The target is the EIIA component of an ascorbate-specific phosphotransferase system (PTS) from Bacillota, possibly a single domain of the full protein. The binder is a 125-residue nanobody.

Target sequence: MQIVAKENIRLGVRAAGWEEAIREAGRLLLQSGQIREAYIDHMIQSVKTLGPYIVIIPGVAIAHARPDETVLAEGVSVITLEKAVAFGNPDNDPVDIVWAFAARSNNGHLETIARLSRFLENDRDLALLRQASDADFAYRLINRTAQP

Starting nanobody: QVQLVESGGGLVQAGGSLRLACIASGRTFSSLGMAWFRQAPGKEREFVAAITSSKGSTYYGESVKGRFTISRDNAKNTVYLQMNRLKPEDTAVYFCAANDFLDAFLPYEGYHQFWGQGTQVTVSS

Structure prediction before any mutation:
Amino acid sequence: MQIVAKENIRLGVRAAGWEEAIREAGRLLLQSGQIREAYIDHMIQSVKTLGPYIVIIPGVAIAHARPDETVLAEGVSVITLEKAVAFGNPDNDPVDIVWAFAARSNNGHLETIARLSRFLENDRDLALLRQASDADFAYRLINRTAQP
Amino acid sequence: QVQLVESGGGLVQAGGSLRLACIASGRTFSSLGMAWFRQAPGKEREFVAAITSSKGSTYYGESVKGRFTISRDNAKNTVYLQMNRLKPEDTAVYFCAANDFLDAFLPYEGYHQFWGQGTQVTVSS
């Protein structure tokens, strides 16, 4: 079981700010048929309403919204940013890795979250991802740690 | 194997205050991101407040911002919800929730591993 499909990885993305960064990460899920466009708007609205709670460790944000009918299939995407952007999180800004996460309302998504969490705890692998320029390398790096 | 037990609910007059507590057992409390949700009859669960495991950062639902305060006491394995200036609209069963994955998922009920059984808060006019 993989955390992220190769088609949902894009490296060195340019974004002017956090809102554009979320849209770029969400666009991968949209292009893969995993979400409707409105889900991207929901992810952005969540940050506007609740603040930058999605910035969880230095440089890393996980964009997501409430599971609903705008999610067609569970999916994860990740982008790295050419230039880090501020989300307004005083502890963890600036952000250069943005994940987008879409879950359906059933049970399967907690295992995917657990695998992503374990990947993010590995400082060495996170540093390798931050420096990656080859999407095949990033794909293998992320998904080799998906095993329980 | 995290058990969450809420307490502190009850009947209170509009404009009053109430403090809820949620005691966690069975796991290291300091590693848990904690949240409060509420559910009024006939409505879906609504996010109330969250406090992160990492830095203790707090986040609030729009309807309670400025009136409610979430806090944690790691020595007592307890999270608190101080509810001030209560309104009849705050009437609900209040649930404590937790996960030890990532703090990013605290505001949405579908992302929590552990749930308490709930405590009733009733605000009379």

The site on the target combines loop residues, including Tyr53, His64, Arg66 and Pro67, with strand residues Ile62 and Phe101 and helical stretches around Leu50 and from His109 to Leu120. The nanobody meets it mostly through CDR3, with some contact from CDR2 and the framework. Numbering is sequential along each chain and follows no antibody scheme. All structures and binding effects described here are computed, not measured. Each trial makes replacements in the template, the best design so far, and is compared with it.

Trial 1, K55N in CDR2, is predicted to leave binding about the same. The binder's lysine rests against target Asp91, and asparagine hydrogen-bonds to that residue instead. Either way of meeting the acid seems acceptable, and the template keeps Lys55.

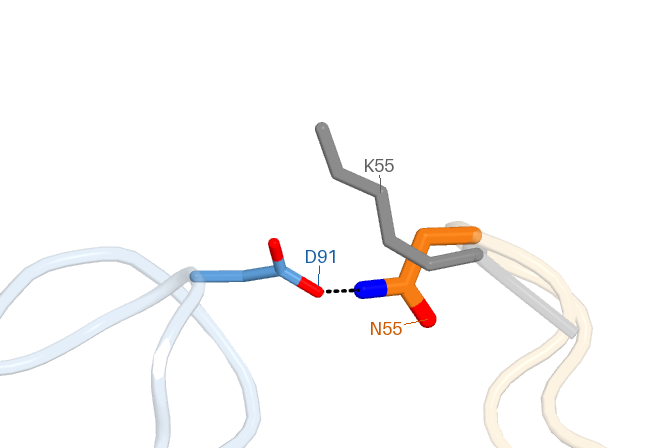
K55N beside target Asp91, with the old side chain in gray, the new one in orange and the target in blue. The close-ups each come from a single predicted structure, whose polar contacts are dashed; the text follows the consensus of the predictions, so the two can differ.

Trial 2 pairs Y59P in CDR2 with Y111F in CDR3 and is predicted to be tolerated, with no gain. Proline keeps the contact with target Tyr53 and adds Leu50. Binder Tyr111 lies against target His64, Pro67, Phe101, Ala103, His109 and Ile113 and hydrogen-bonds to the Ala65 backbone, whereas phenylalanine retains only His109 and Ile113. New contacts elsewhere, such as binder Ser57 on target Tyr53, may offset the losses. The template stays.

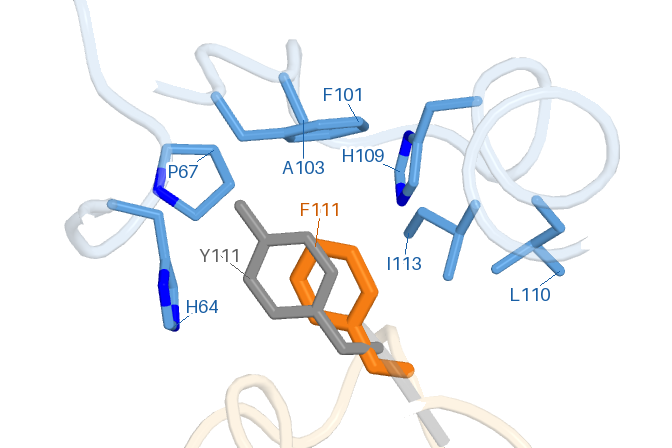
Y111F with target His64, Pro67, Phe101, His109 and Ile113.

Trial 3, F105E in CDR3, is predicted to impair binding and is dropped. The binder's phenylalanine nestles among target Ile62, His64, Phe101 and Ile113, but glutamate reaches only Ile113. Binder Ala104 also leaves target Ile54 and Ile56. A carboxylate is probably a poor substitute for a ring in this largely nonpolar pocket.

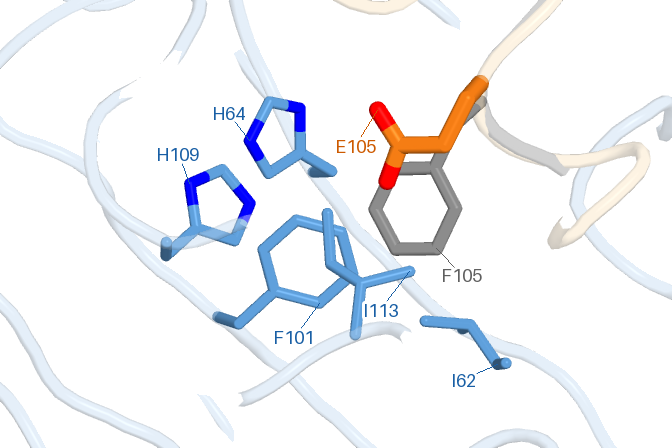
F105E among target Ile62, His64, Phe101 and Ile113.

Trial 4, G110Y in CDR3, is predicted to be harmless but no help. Tyrosine preserves the glycine's backbone hydrogen bond to target His109 and adds contact with Pro67 and Ser105. There is apparently room for a large side chain, though bulk alone earns nothing. The template is unchanged.

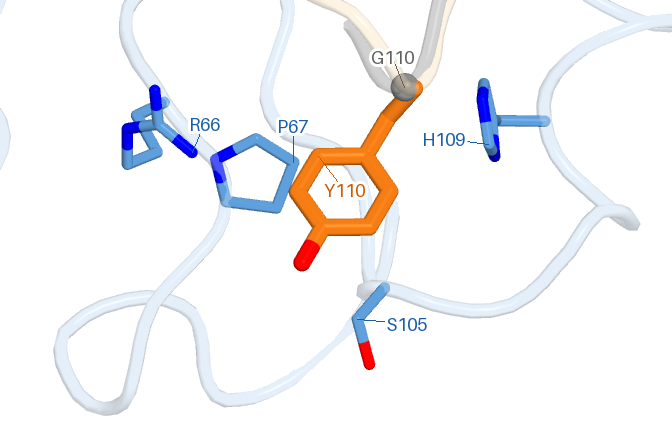
G110Y near target Arg66, Pro67, Ser105 and His109.

Trial 5 combines F105L and Y108K in CDR3 and is predicted to be severely damaging. In the template, binder Phe105 fills its pocket, while Tyr108 hydrogen-bonds to target Ser46 and lies along His64, Ala65 and Arg66. The variant cannot be placed on the target with confidence, so its contacts are unknown. Losing both rings, or putting a positive charge near Arg66, could be responsible. Neither replacement is kept.

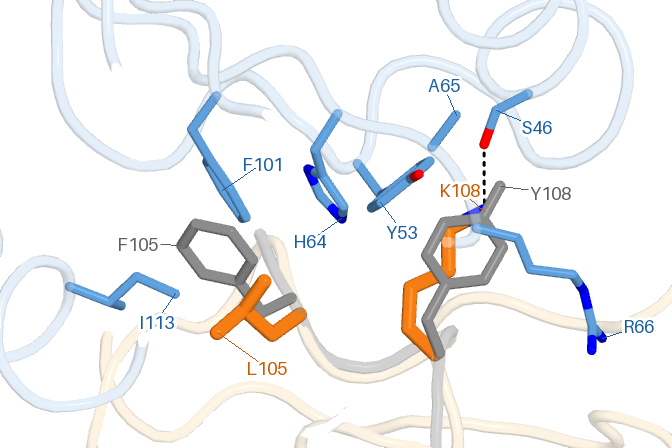
Y108K and F105L with target Ser46, His64, Arg66, Phe101 and Ile113.

Trial 6, S54R in CDR2 with Y108H in CDR3, is predicted to improve binding. Binder Ser54 has no stable contact, and arginine only grazes target Ile57. Histidine at 108 keeps the hydrogen bond to target Ser46 and the contact with His64, gives up Ala65 and Arg66, and gains a hydrogen bond to Tyr53. A compact ring with two nitrogens may suit these polar partners, although the replacements are not tested separately. Both enter the template.

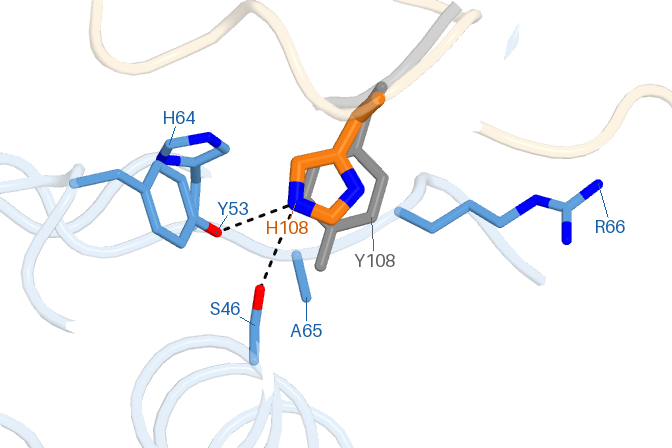
Y108H with target Ser46, Tyr53, His64, Ala65 and Arg66.

In trial 7, D100E and G110E, both in CDR3, outperform the template in silico. Neither acid at binder position 100 has a lasting target contact. Glutamate at 110 lies against target Arg66 and Pro67 and forms a salt bridge with Arg66, while the framework's Glu44 loses its own bridge to that arginine. The new charge pair is a plausible source of the gain, but this trial alone cannot assign it. Both replacements are carried forward.

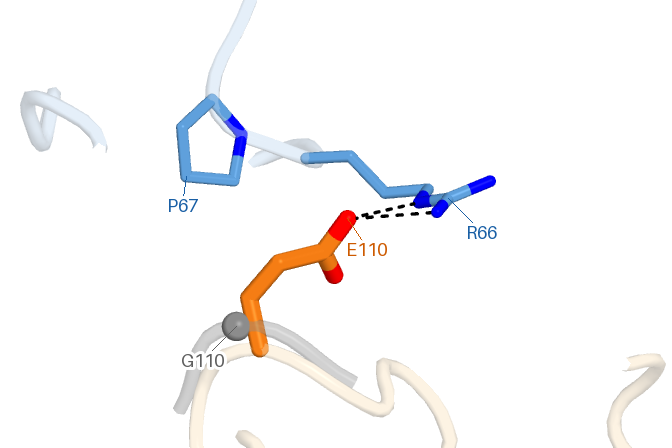
G110E beside target Arg66 and Pro67.

Trial 8, H112L in CDR3, is predicted to boost binding. Neither histidine nor leucine touches the target consistently, and the only contact change is that binder Phe101 leaves target Ile113. The contacts do not explain the result. Leu112 joins the template.

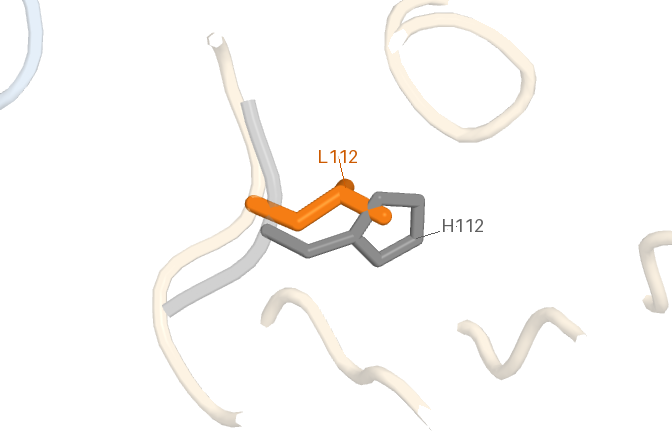
H112L, with no target residue close enough to be drawn.

Trial 9, D103G with E109R in CDR3, is predicted to be harmful. Binder position 103 only brushes target Ile56 before and after. Glu109, however, has a salt bridge to target Arg66, and arginine puts a like charge there instead. Repulsion is a likely cause, though glycine may also loosen the loop, and binder Leu102 slips off target Ile62 and Ile113. The pair is discarded.

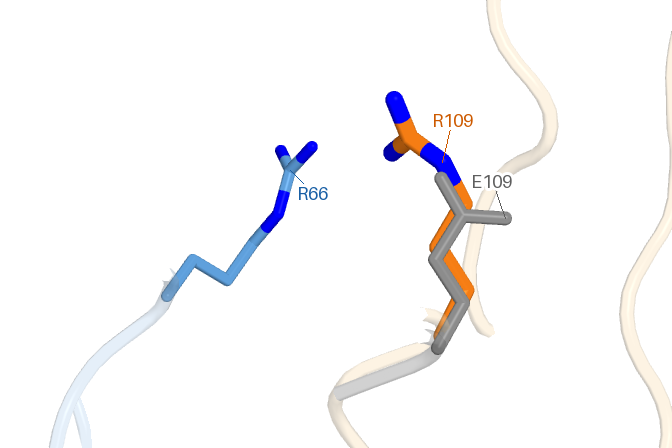
E109R next to target Arg66.

Trial 10, L102Y in CDR3, is predicted to diminish binding. The binder's leucine fits between target Ile62, Ile113, Leu116 and Ser117. Tyrosine keeps Ile113 and Ser117 and gains Ala114, including a hydrogen bond to its backbone, but loses Ile62 and Leu116. The new bond apparently cannot make up for the lost nonpolar fit, so Leu102 remains.

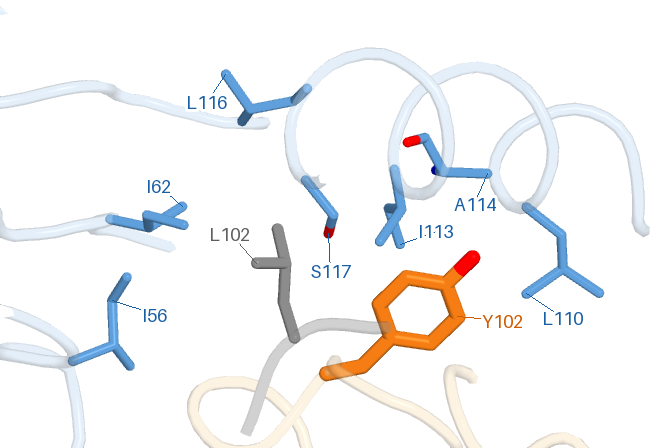
L102Y among target Ile62, Ile113, Ala114, Leu116 and Ser117.

Trial 11 makes D103L and P107A in CDR3, which are predicted to impair binding sharply. Leucine, like aspartate, hardly reaches target Ile56. Binder Pro107 covers target Leu50 and Tyr53, while alanine holds only Tyr53. So small a contact change does not fully explain the drop. Proline's rigidity or the aspartate may help shape the loop, and the template keeps both.

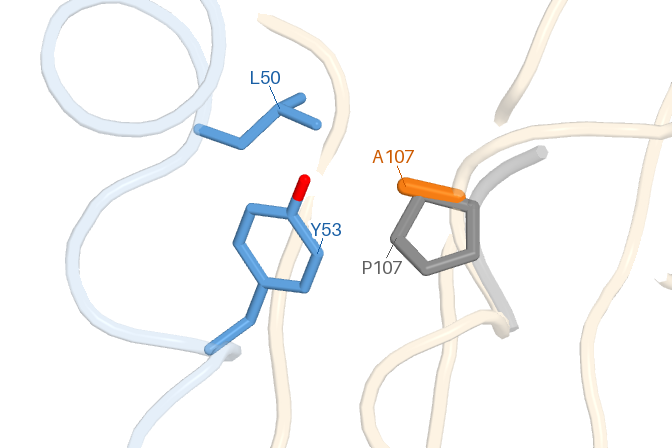
P107A against target Leu50 and Tyr53.

In trial 12, L102P and F105L in CDR3 underperform by a wide margin in silico. Proline retains only target Ile62 from the leucine's contacts. Leucine at 105 keeps target His64 and Ile113 but misses Ile62 and Phe101. The binder's own Phe101 shifts toward target Ile56, Ile57 and Leu120, suggesting that the loop rearranges around an underfilled pocket. The effects cannot be separated, and neither replacement is adopted.

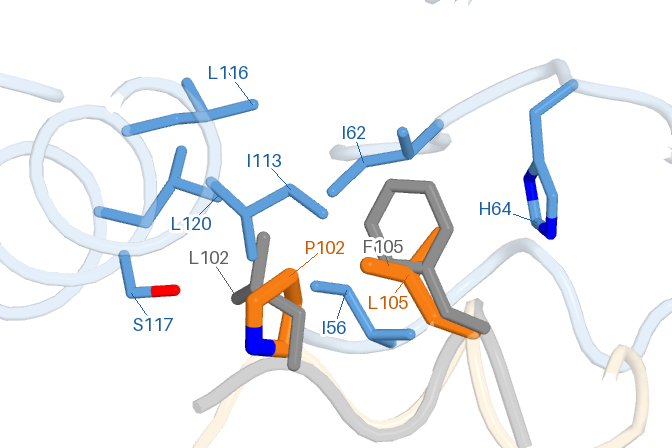
L102P and F105L with target Ile62, His64, Ile113, Leu116 and Ser117.

Trial 13, Y59F in CDR2 with Y111G in CDR3, is predicted to be very harmful. Phenylalanine stays on target Tyr53 but loses Pro52. Glycine gives up the broad packing of binder Tyr111 and its hydrogen bond to the target's Ala65 backbone, merely skimming Leu110 and Ile113. Binder His108 also loses its bond to target Ser46. The vacated space probably matters, though either replacement could contribute. The template stands.

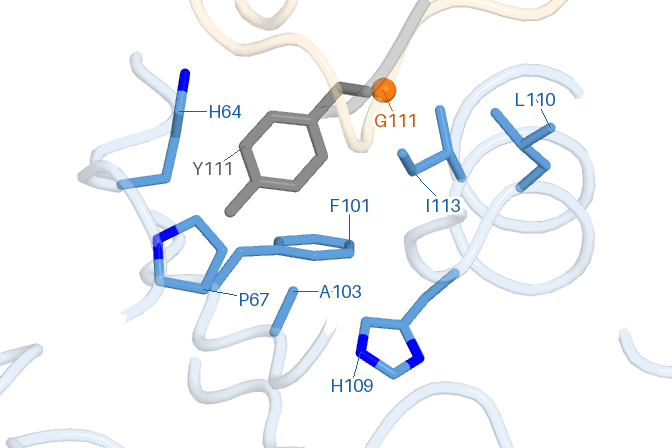
Y111G with target His64, Pro67, Phe101, His109, Leu110 and Ile113.

Trial 14, the reversion E110G, is predicted to diminish binding. The backbone hydrogen bond to target His109 survives, but the salt bridge to Arg66 and the packing on Arg66 and Pro67 disappear. This isolates a benefit from binder Glu110, which is retained. Since tyrosine also reaches Pro67 without helping in trial 4, the advantage probably lies in pairing with the arginine.

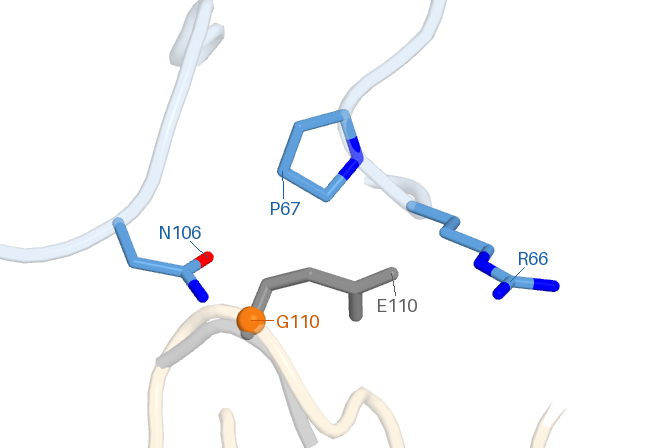
E110G near target Arg66, Pro67 and Asn106.

Trial 15, Y111G alone, is predicted to be damaging and is set aside. Glycine again abandons the tyrosine's contacts, making only faint contact with target His109 and Leu110. Binder His108 loses target Ser46, and both it and Glu110 stop packing against target Arg66, so the ring seems to support its neighbors too. The drop is smaller than in trial 13, suggesting that Y59F adds harm there.

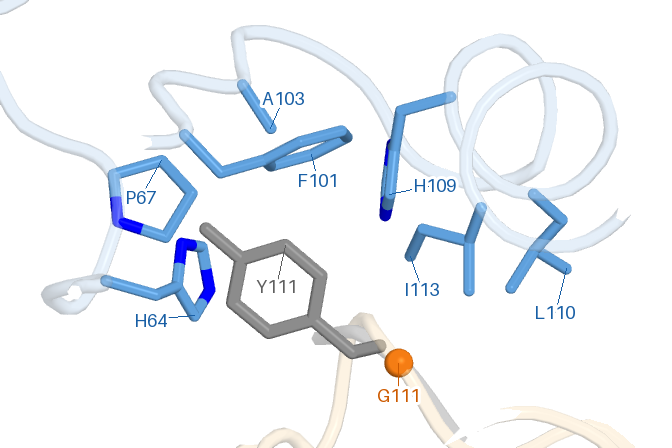
Y111G among target His64, Pro67, Phe101, Ala103, His109 and Leu110.

Trial 16, Y59V in CDR2 with Y111H in CDR3, is predicted to impair binding greatly. Valine keeps target Tyr53 and trades Pro52 for Leu50. Histidine touches target Pro67, His109 and Ile113 and hydrogen-bonds to His109, but loses His64, Phe101, Ala103 and the bond to Ala65. Phenylalanine also sheds contacts in trial 2 without a net penalty, so the histidine's polarity, the valine or the changed template may account for the difference. Both replacements are dropped.

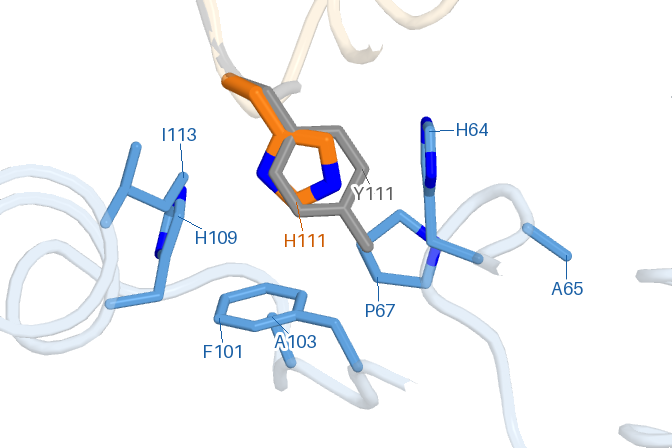
Y111H with target His64, Ala65, Pro67, Phe101, His109 and Ile113.

The best design overall is the template from trial 8, carrying S54R, D100E, Y108H, G110E and H112L. It far outperforms the starting nanobody in silico, and its interface is predicted with confidence.

Final nanobody: QVQLVESGGGLVQAGGSLRLACIASGRTFSSLGMAWFRQAPGKEREFVAAITSRKGSTYYGESVKGRFTISRDNAKNTVYLQMNRLKPEDTAVYFCAANEFLDAFLPHEEYLQFWGQGTQVTVSS

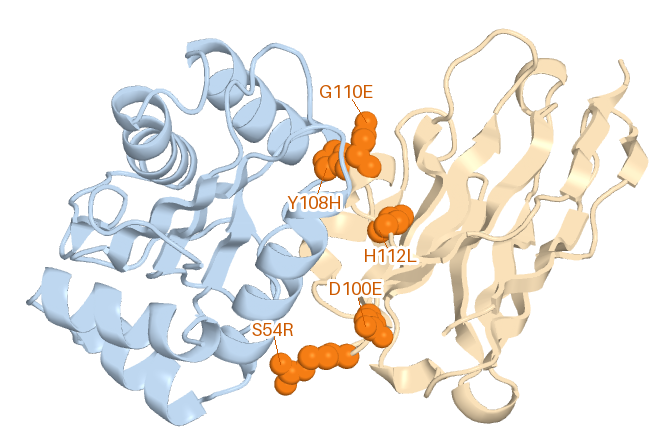
The final complex, with the target in pale blue, the binder in pale orange and side chains that differ from the start as orange spheres.

Against this target, the predictions favor a CDR3 with a nonpolar center and an acidic edge. Binder Phe105 suits the pocket formed by target Ile62, His64, Phe101 and Ile113, with the branched Leu102 beside it reaching target Leu116. Position 111 favors a large aromatic ring, with tyrosine making the broadest contact. Binder Glu109 and Glu110 pair with target Arg66, and His108 offers hydrogen bonds to target Ser46 and Tyr53. Binder Pro107 and Tyr59 cover the patch around target Tyr53, although the evidence for these two, as for Glu109 and His108, comes from paired replacements. Leu112 is favored for reasons the contacts do not reveal.

The predictions disfavor an acid at binder position 105, tyrosine at 102 and glycine at 110 or 111. Combined replacements also argue against a smaller side chain at 105, proline at 102, alanine at 107 and positive charge near target Arg66.